Side-chain swaps in a minibinder against 2-oxoglutarate carboxylase

The target was the large subunit of 2-oxoglutarate carboxylase from Peptococcaceae, possibly a single domain of it.

Target sequence: MKKFRIKVNGQEYEVEVEEIGQEKPKQGSSPKPFSSQPSAGNGNIVAPMPGVVTAVKIKAGDLVRSEQPLLTLEAMKMENEIPADRSGVVKEVLVKEGQGVGAGELLVVIV

Starting binder: SGKVDLTIEFLDPVSEKAKKAAEEIAKKFKKVLDELAKQGLKKAMQQAIKMMIRNIAKAIREAQ

A model of the two together, with the target as the first chain:
Amino acid sequence: MKKFRIKVNGQEYEVEVEEIGQEKPKQGSSPKPFSSQPSAGNGNIVAPMPGVVTAVKIKAGDLVRSEQPLLTLEAMKMENEIPADRSGVVKEVLVKEGQGVGAGELLVVIV
Amino acid sequence: SGKVDLTIEFLDPVSEKAKKAAEEIAKKFKKVLDELAKQGLKKAMQQAIKMMIRNIAKAIREAQ
């Protein structure tokens, strides 16, 4: 298992990369803590940067889960998946394949 | 201002290929994060950071 740390304006993120093999993080047990899954998003999925929508994987009425890929955005010569920020039902898809979008532009509404 | 302080620290040894790939992704995303900070787009910044982390992790995994 490989770890790296990202620091953004003083905020630290520690990330573990799982390797092929059996090096596993030590938890000491298999706890099932009752954690409230944060519904941290409000269902308004925005573009993080300007780009072109290359795939739309969902439609209005679909049931989606948090972190489920909803669409793909081509930016910086990379194809980037845009995940849901909450579980719920897709209320509206505001973009189409081939459509150019700007940073902060609303793409999908989940209720 | 609009300049984001972005650093990457490898806590475990990684190959030179993995290091270069991760640093290149971080460099690309620094430009994105700088622009988002200038515009005050907090939600877009959070999405960009998540995307950067996912891409860096993938690059390290594939380059090892």
């Amino acid at each position: 298992m490989k770890k790296f740390r990202i620091k953004v304006n003083g905020q630290e993120y520690e990330v573990e990369v799982e390797e092929i093999g059996q090096e596993k993080p030590k938890q000491g047990s298999s706890p099932k803590p009752f954690s409230s899954q944060p519904s941290a998003g409000n269902g308004n999925i925005v573009a993080p940067m300007p780009g072109v929508v290359t795939a739309v994987k969902i439609k209005a009425g679909d049931l989606v889960r948090s972190e489920q890929p909803l669409l793909t955005l081509e930016a910086m010569k990379m194809e980037n998946e845009i995940p849901a920020d909450r579980s719920g039902v897709v209320k509206e898809v505001l973009v189409k394949e081939g459509q150019g979008v700007g940073a902060g532009e609303l793409l999908v509404v989940i209720v | 201002s609009g300049k984001v302080d972005l650093t990457i620290e490898f806590l475990d040894p990684v190959s030179e290929k993995a290091k270069k790939a991760a640093e290149e992704i971080a460099k690309k995303f620094k430009k994105v994060l700088d622009e988002l900070a200038k515009q005050g787009l907090k939600k877009a910044m959070q999405q960009a950071i998540k995307m950067m982390i996912r891409n860096i992790a993938k690059a390290i995994r594939e380059a090892q």

All structures and changes in binding described here were predicted by computer for each variant, not measured.

1. The swap Ala44→Ile, in the binder's second helix, made no appreciable difference in silico. Alanine had only grazed the target, whereas the larger isoleucine rested against target Pro48. Binder Gln47 meanwhile lost its contact with that proline, so one contact may simply have replaced another. The starting binder remained the parent sequence.

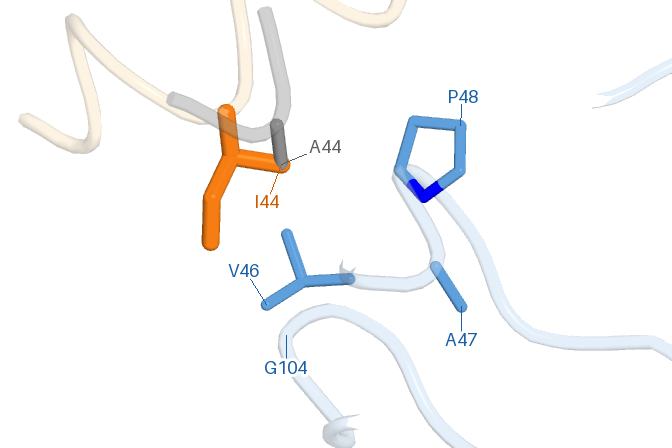
Ala44→Ile beside target Val46, Ala47, Pro48 and Gly104, with the old side chain gray, the new one orange and target residues blue. Dashes in these pictures mark polar contacts in a single prediction; the text follows the consensus of the predictions, so the two can differ.

2. With Ala57→Arg, farther along that helix, the candidate matched the parent sequence computationally and was not kept. Arginine preserved alanine's contact with target Phe4, reached target Val15 and Val17, and hydrogen-bonded to the backbone of target Glu16. There seemed to be room for a long, flexible side chain, but no benefit from it.

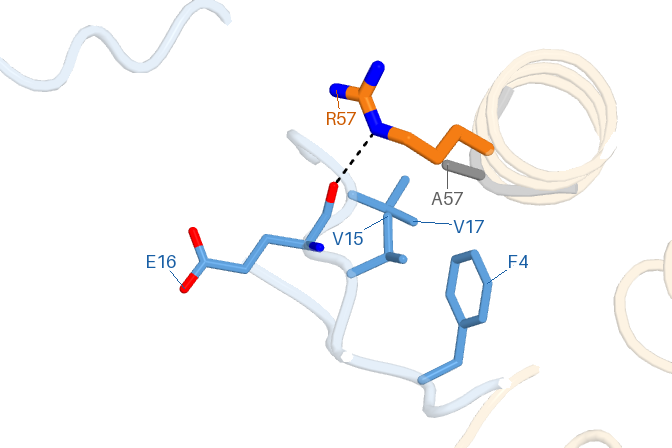
Ala57→Arg with target Phe4, Val15, Glu16 and Val17.

3. Leu36→Asn, in the first helix, left predicted binding about the same. Leucine had lain at the fringe of target Pro48 and Ala103, while asparagine's amide hydrogen-bonded to the Pro48 backbone. That bond may only have repaid the cost of stripping water from the amide. Leucine stayed.

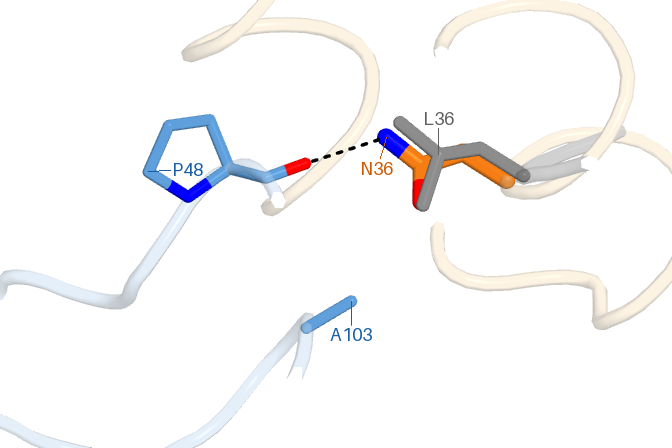
Leu36→Asn near target Pro48 and Ala103.

4. A candidate combining Val32→Trp in the first helix with Ile49→Trp and Ala57→Asn in the second underperformed in silico and was dropped. Binder Trp32 retained target Met49 and Met76 and added Pro50, while binder Trp49 still met target Val8 and Tyr13. However, the asparagine largely lost alanine's contact with target Phe4, and binder Ile53 left target Tyr13. The added bulk may have disturbed the fit, although no single swap could be blamed.

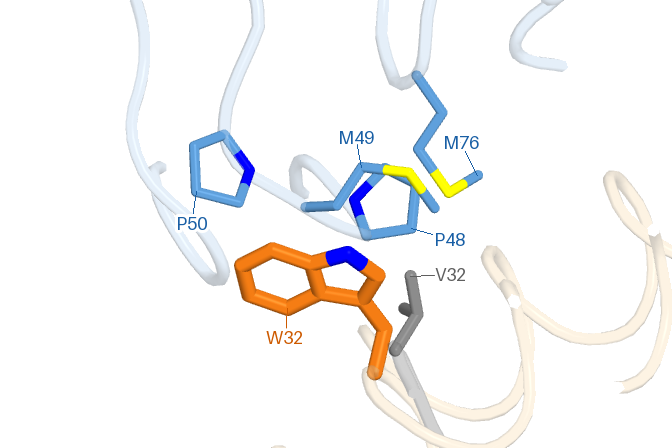
Val32→Trp with target Pro48, Met49, Pro50 and Met76.

5. Asp12→Trp, in the loop after the binder's strand, was neutral in the predictions and was set aside. Tryptophan lay against target Lys2 and Lys3 but gave up aspartate's hydrogen bond to the Lys3 backbone, and binder Pro13 lost its bond to target Lys2. New packing plausibly offset the lost polar contacts.

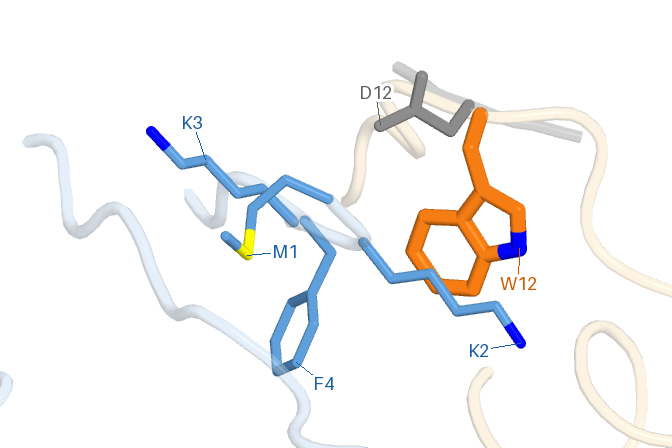
Asp12→Trp alongside target Met1, Lys2, Lys3 and Phe4.

6. Together, Phe10→Leu in the strand and Lys50→Leu and Ala57→Phe in the second helix underperformed the parent sequence in silico. Binder Leu10 gained contact with target Phe4, while binder position 57 traded that residue for target Val17. Binder Leu50 lost both lysine's salt bridge to target Glu67 and its contact with target Pro83. Removing the charge was a plausible but unisolated cause, and none of the swaps was kept.

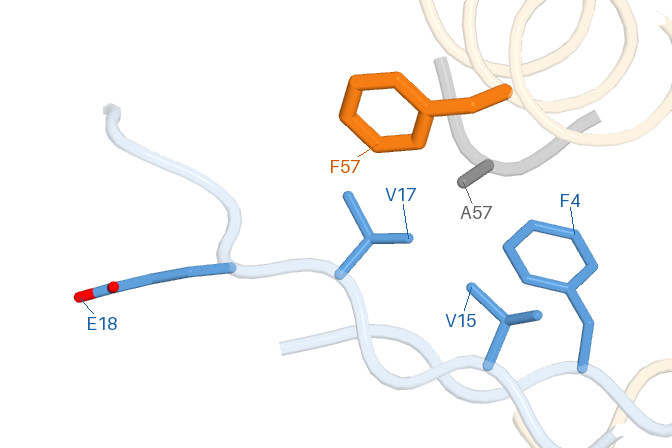
Ala57→Phe among target Phe4, Val15, Val17 and Glu18.

7. Predicted binding held steady with Gln47→Glu in the second helix. Glutamine had leaned on target Pro48, whereas glutamate only skirted target Pro48 and Pro83, as might be expected of a charge beside nonpolar rings. The original contact appeared dispensable, and the parent sequence stood.

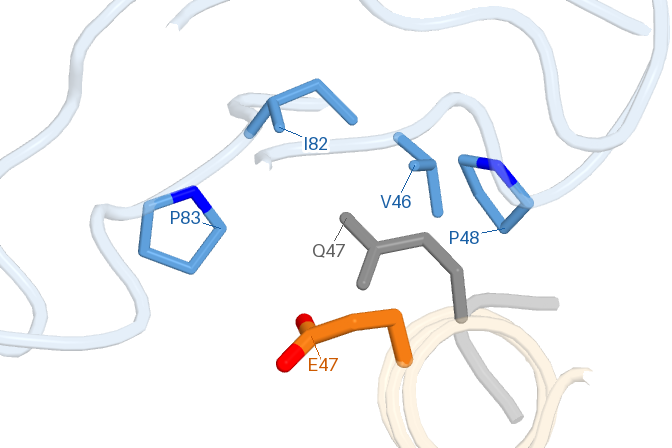
Gln47→Glu near target Val46, Pro48, Ile82 and Pro83.

8. Phe29→Tyr, in the first helix, outperformed in silico and became part of the parent sequence. The ring stayed against target Met49 and Met76, lost Met78, and gained a hydrogen bond to target Asn80. Binder Lys28 also bonded to the backbone of target Met76, and binder Ala48 met target Pro48. Tyrosine probably suited this site by pairing a ring for the methionines with a hydroxyl for their polar neighbor.

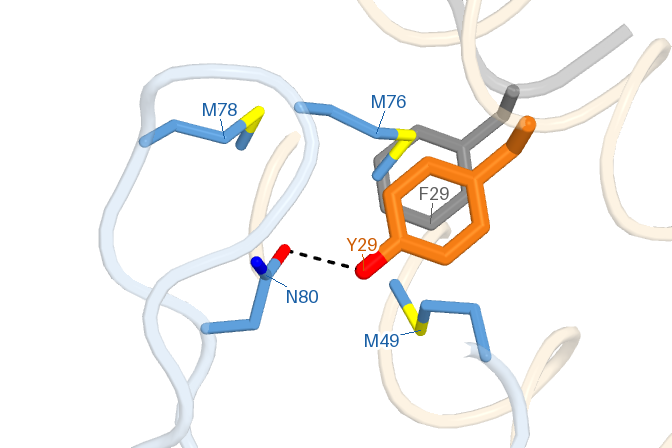
Phe29→Tyr with target Met49, Met76, Met78 and Asn80.

9. The candidate carrying Gln47→Met in the second helix came out level in silico and went no further. Glutamine, in the new parent sequence, touched target Pro48 and bonded to the backbone of target Pro83. Methionine exchanged that bond for broader nonpolar contact across target Ile45, Pro48, Ile82 and Pro83. As with glutamate, the position seemed tolerant of different chemistry.

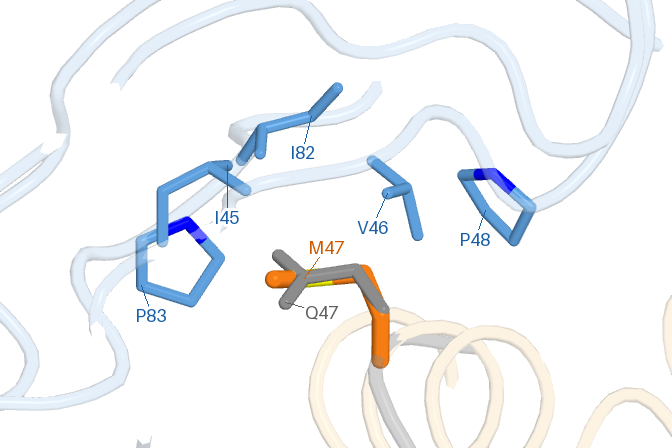
Gln47→Met beside target Ile45, Pro48, Ile82 and Pro83.

10. Tyr29→Arg in the first helix, with Arg54→Phe and Ile60→Leu in the second, underperformed by a wide margin in silico and was discarded. Binder Arg29 still bonded to target Asn80 but lost the methionine packing. Binder Phe54 merely rested against target Glu81, where arginine had formed a salt bridge while also bonding to the backbone of target Glu67. Binder Leu60 kept target Phe4 and Val17 but lost Lys2, and binder Lys50 lost its salt bridge. Any of these losses could have contributed.

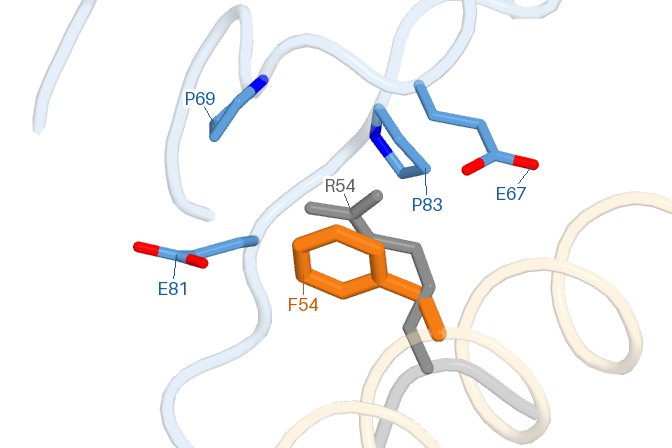
Arg54→Phe with target Glu67, Pro69, Glu81 and Pro83.

11. Combining Glu9→Gln in the strand, Asp12→Arg in the following loop and Arg54→Lys in the second helix gave a candidate that underperformed in silico. Binder Gln9 kept its backbone pairing with target Arg5, but the salt bridge became a hydrogen bond. Binder Arg12 held target Lys3 through the backbone alone, and binder Lys54 lacked the salt bridge to target Glu81. Poorer charge pairing may have explained the joint result, and the parent sequence was retained.

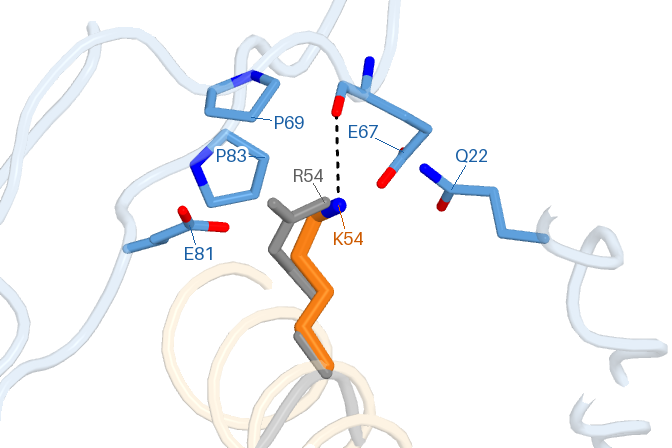
Arg54→Lys near target Glu67, Pro69, Glu81 and Pro83.

12. With Lys50→Arg in the second helix, the candidate outperformed the parent sequence in silico and replaced it. Arginine preserved the salt bridge to target Glu67 and the contact with Pro83, added packing against target Pro38 and Asp85, and hydrogen-bonded to the backbones of target Pro38 and Ser39. Its broad guanidinium group offers more hydrogen-bond donors than lysine's amine, which likely let it engage this loop while keeping the charge pair.

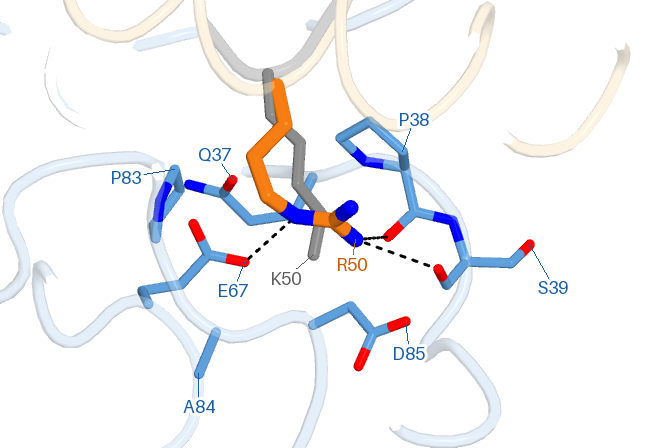
Lys50→Arg among target Pro38, Ser39, Glu67, Pro83 and Asp85.

13. Ile53→Phe, also in the second helix, underperformed in silico, so isoleucine stayed. The ring kept target Tyr13 and Val15 and reached Ile6. Elsewhere, binder Asp12 lost its backbone pairing with target Lys3, and binder Ile49 and Ala57 parted from target Tyr13 and Phe4, respectively. The rigid ring may have wedged its neighbors away from the target's strands.

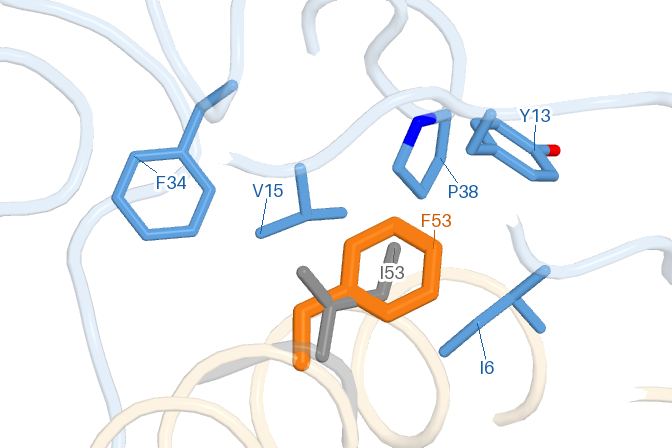
Ile53→Phe with target Ile6, Tyr13, Val15, Phe34 and Pro38.

14. A candidate joining Ile8→Leu in the strand, Lys28→Met in the first helix and Gln46→Arg in the second outperformed in silico, and all three swaps entered the parent sequence. Binder Leu8 settled against target Phe4 and Ile6, and binder Arg46 against target Pro38, where their predecessors had made only glancing contact. Binder Met28 lost lysine's hydrogen bond but stayed against target Met76. Better nonpolar packing was a reasonable explanation, though the credit could not be divided.

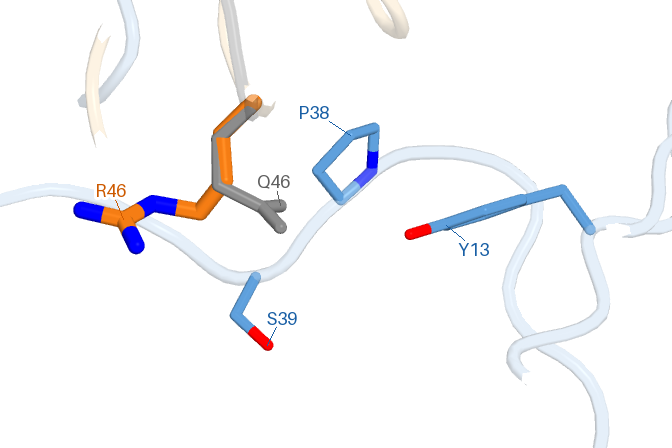
Gln46→Arg beside target Tyr13, Pro38 and Ser39.

15. Met51→Leu, in the second helix, underperformed sharply in silico and was rejected. Methionine had spanned target Pro48, Met49, Asn80 and Ile82; leucine lost Met49 and Asn80 while picking up Pro83. Binder Arg50 also lost its hold on target Pro38, and new contacts elsewhere did not compensate. The site seemed to fit a slender, flexible side chain better than a shorter, branched one.

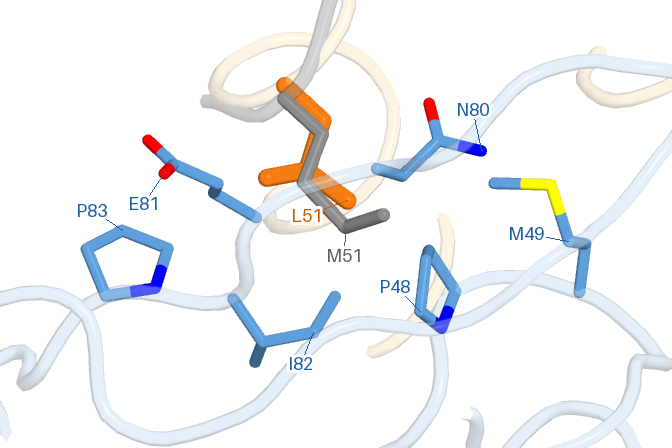
Met51→Leu among target Pro48, Met49, Asn80, Ile82 and Pro83.

16. Arg54→Asn, in the same helix, performed on a par with the parent sequence in silico and was not adopted. The salt bridge to target Glu81 and the contact with Pro83 disappeared, but asparagine hydrogen-bonded to target Gln37 and Glu67. A positive charge therefore appeared optional here when other polar contacts took its place.

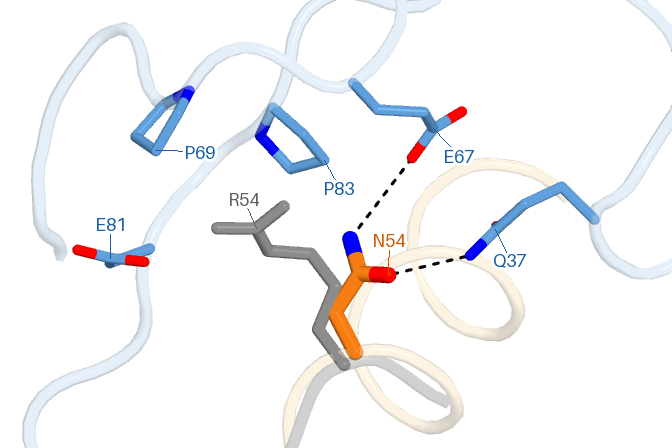
Arg54→Asn with target Gln37, Glu67, Glu81 and Pro83.

17. Ala21→Arg and Ala26→Leu in the first helix, plus Met51→Leu in the second, underperformed heavily in silico and were not carried forward. Neither alanine had steadily touched the target; binder Arg21 did not either, and Leu26 only brushed target Ile6. Binder Leu51 retained just target Asn80, while binder Arg50 lost its bonds to target Pro38 and Ser39. Given candidate 15, losing the methionine was probably enough to explain the result.

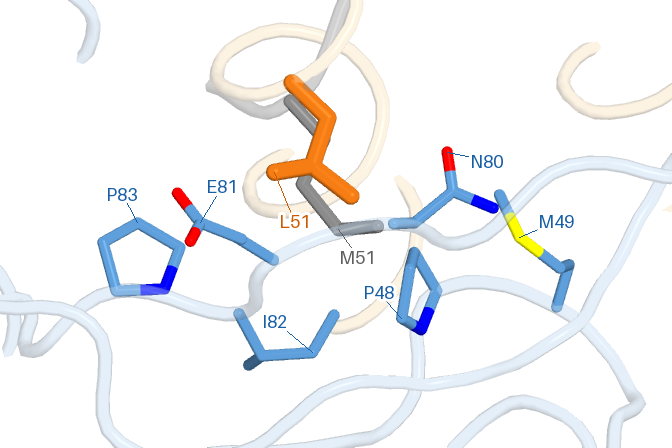
Met51→Leu near target Pro48, Met49, Asn80 and Ile82.

18. The candidate with Arg54→Leu in the second helix underperformed in silico, leaving arginine in place. Leucine kept the contact with target Pro83 but could not bond to target Glu67 or Glu81, and binder Asn55 lost its hydrogen bond to target Asn80. Set beside the tolerated asparagine, this suggested that the acidic patch favored a hydrogen-bonding partner.

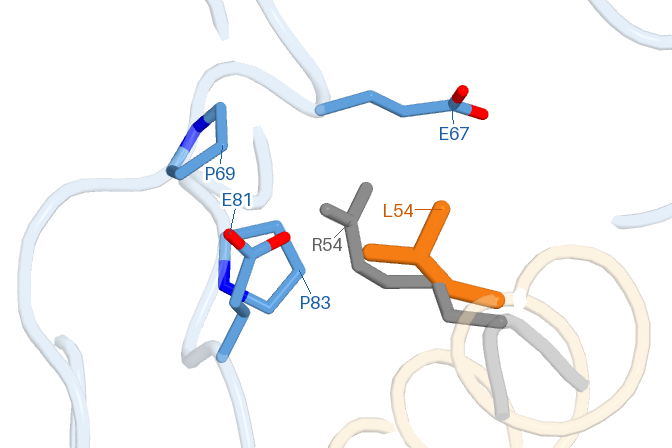
Arg54→Leu beside target Glu67, Pro69, Glu81 and Pro83.

The best design was candidate 14, which carried Ile8→Leu, Lys28→Met, Phe29→Tyr, Gln46→Arg and Lys50→Arg. It far outperformed the starting binder in silico, and its interface was predicted with confidence.

Final binder: SGKVDLTLEFLDPVSEKAKKAAEEIAKMYKKVLDELAKQGLKKAMRQAIRMMIRNIAKAIREAQ

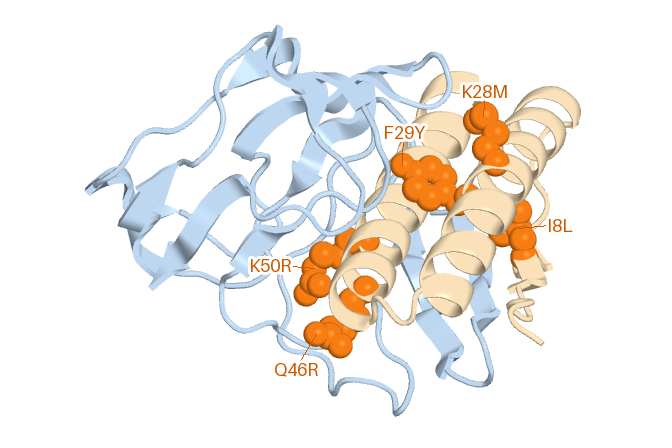
The whole final complex, with the target pale blue, the binder pale orange and side chains that differ from the start as orange spheres.

The predictions favored a binder whose strand and flanking loops paired with the backbone of target Lys3, Arg5, Lys7 and Asn9, with binder Glu9 complementing target Arg5. Alongside, aliphatic side chains at binder positions 8, 49, 53, 56 and 60 covered the nonpolar face around target Phe4, Ile6, Tyr13 and Val15.

The clearest predicted preferences were for tyrosine at binder position 29, between the target's methionines and Asn80; methionine at 51, reaching from target Pro48 to Asn80; and arginine at 50, linking target Glu67 to the Pro38 loop. Binder position 54 suited a polar side chain such as arginine or asparagine, while Leu8, Met28 and Arg46 were supported only as a group.

The modelled results argued most strongly against leucine at binder position 51, and also against leucine at 54 and phenylalanine at 53. Single swaps at binder positions 12, 36, 44, 47 and 57 were tolerated without gain, so an added contact alone was a poor guide to better predicted binding.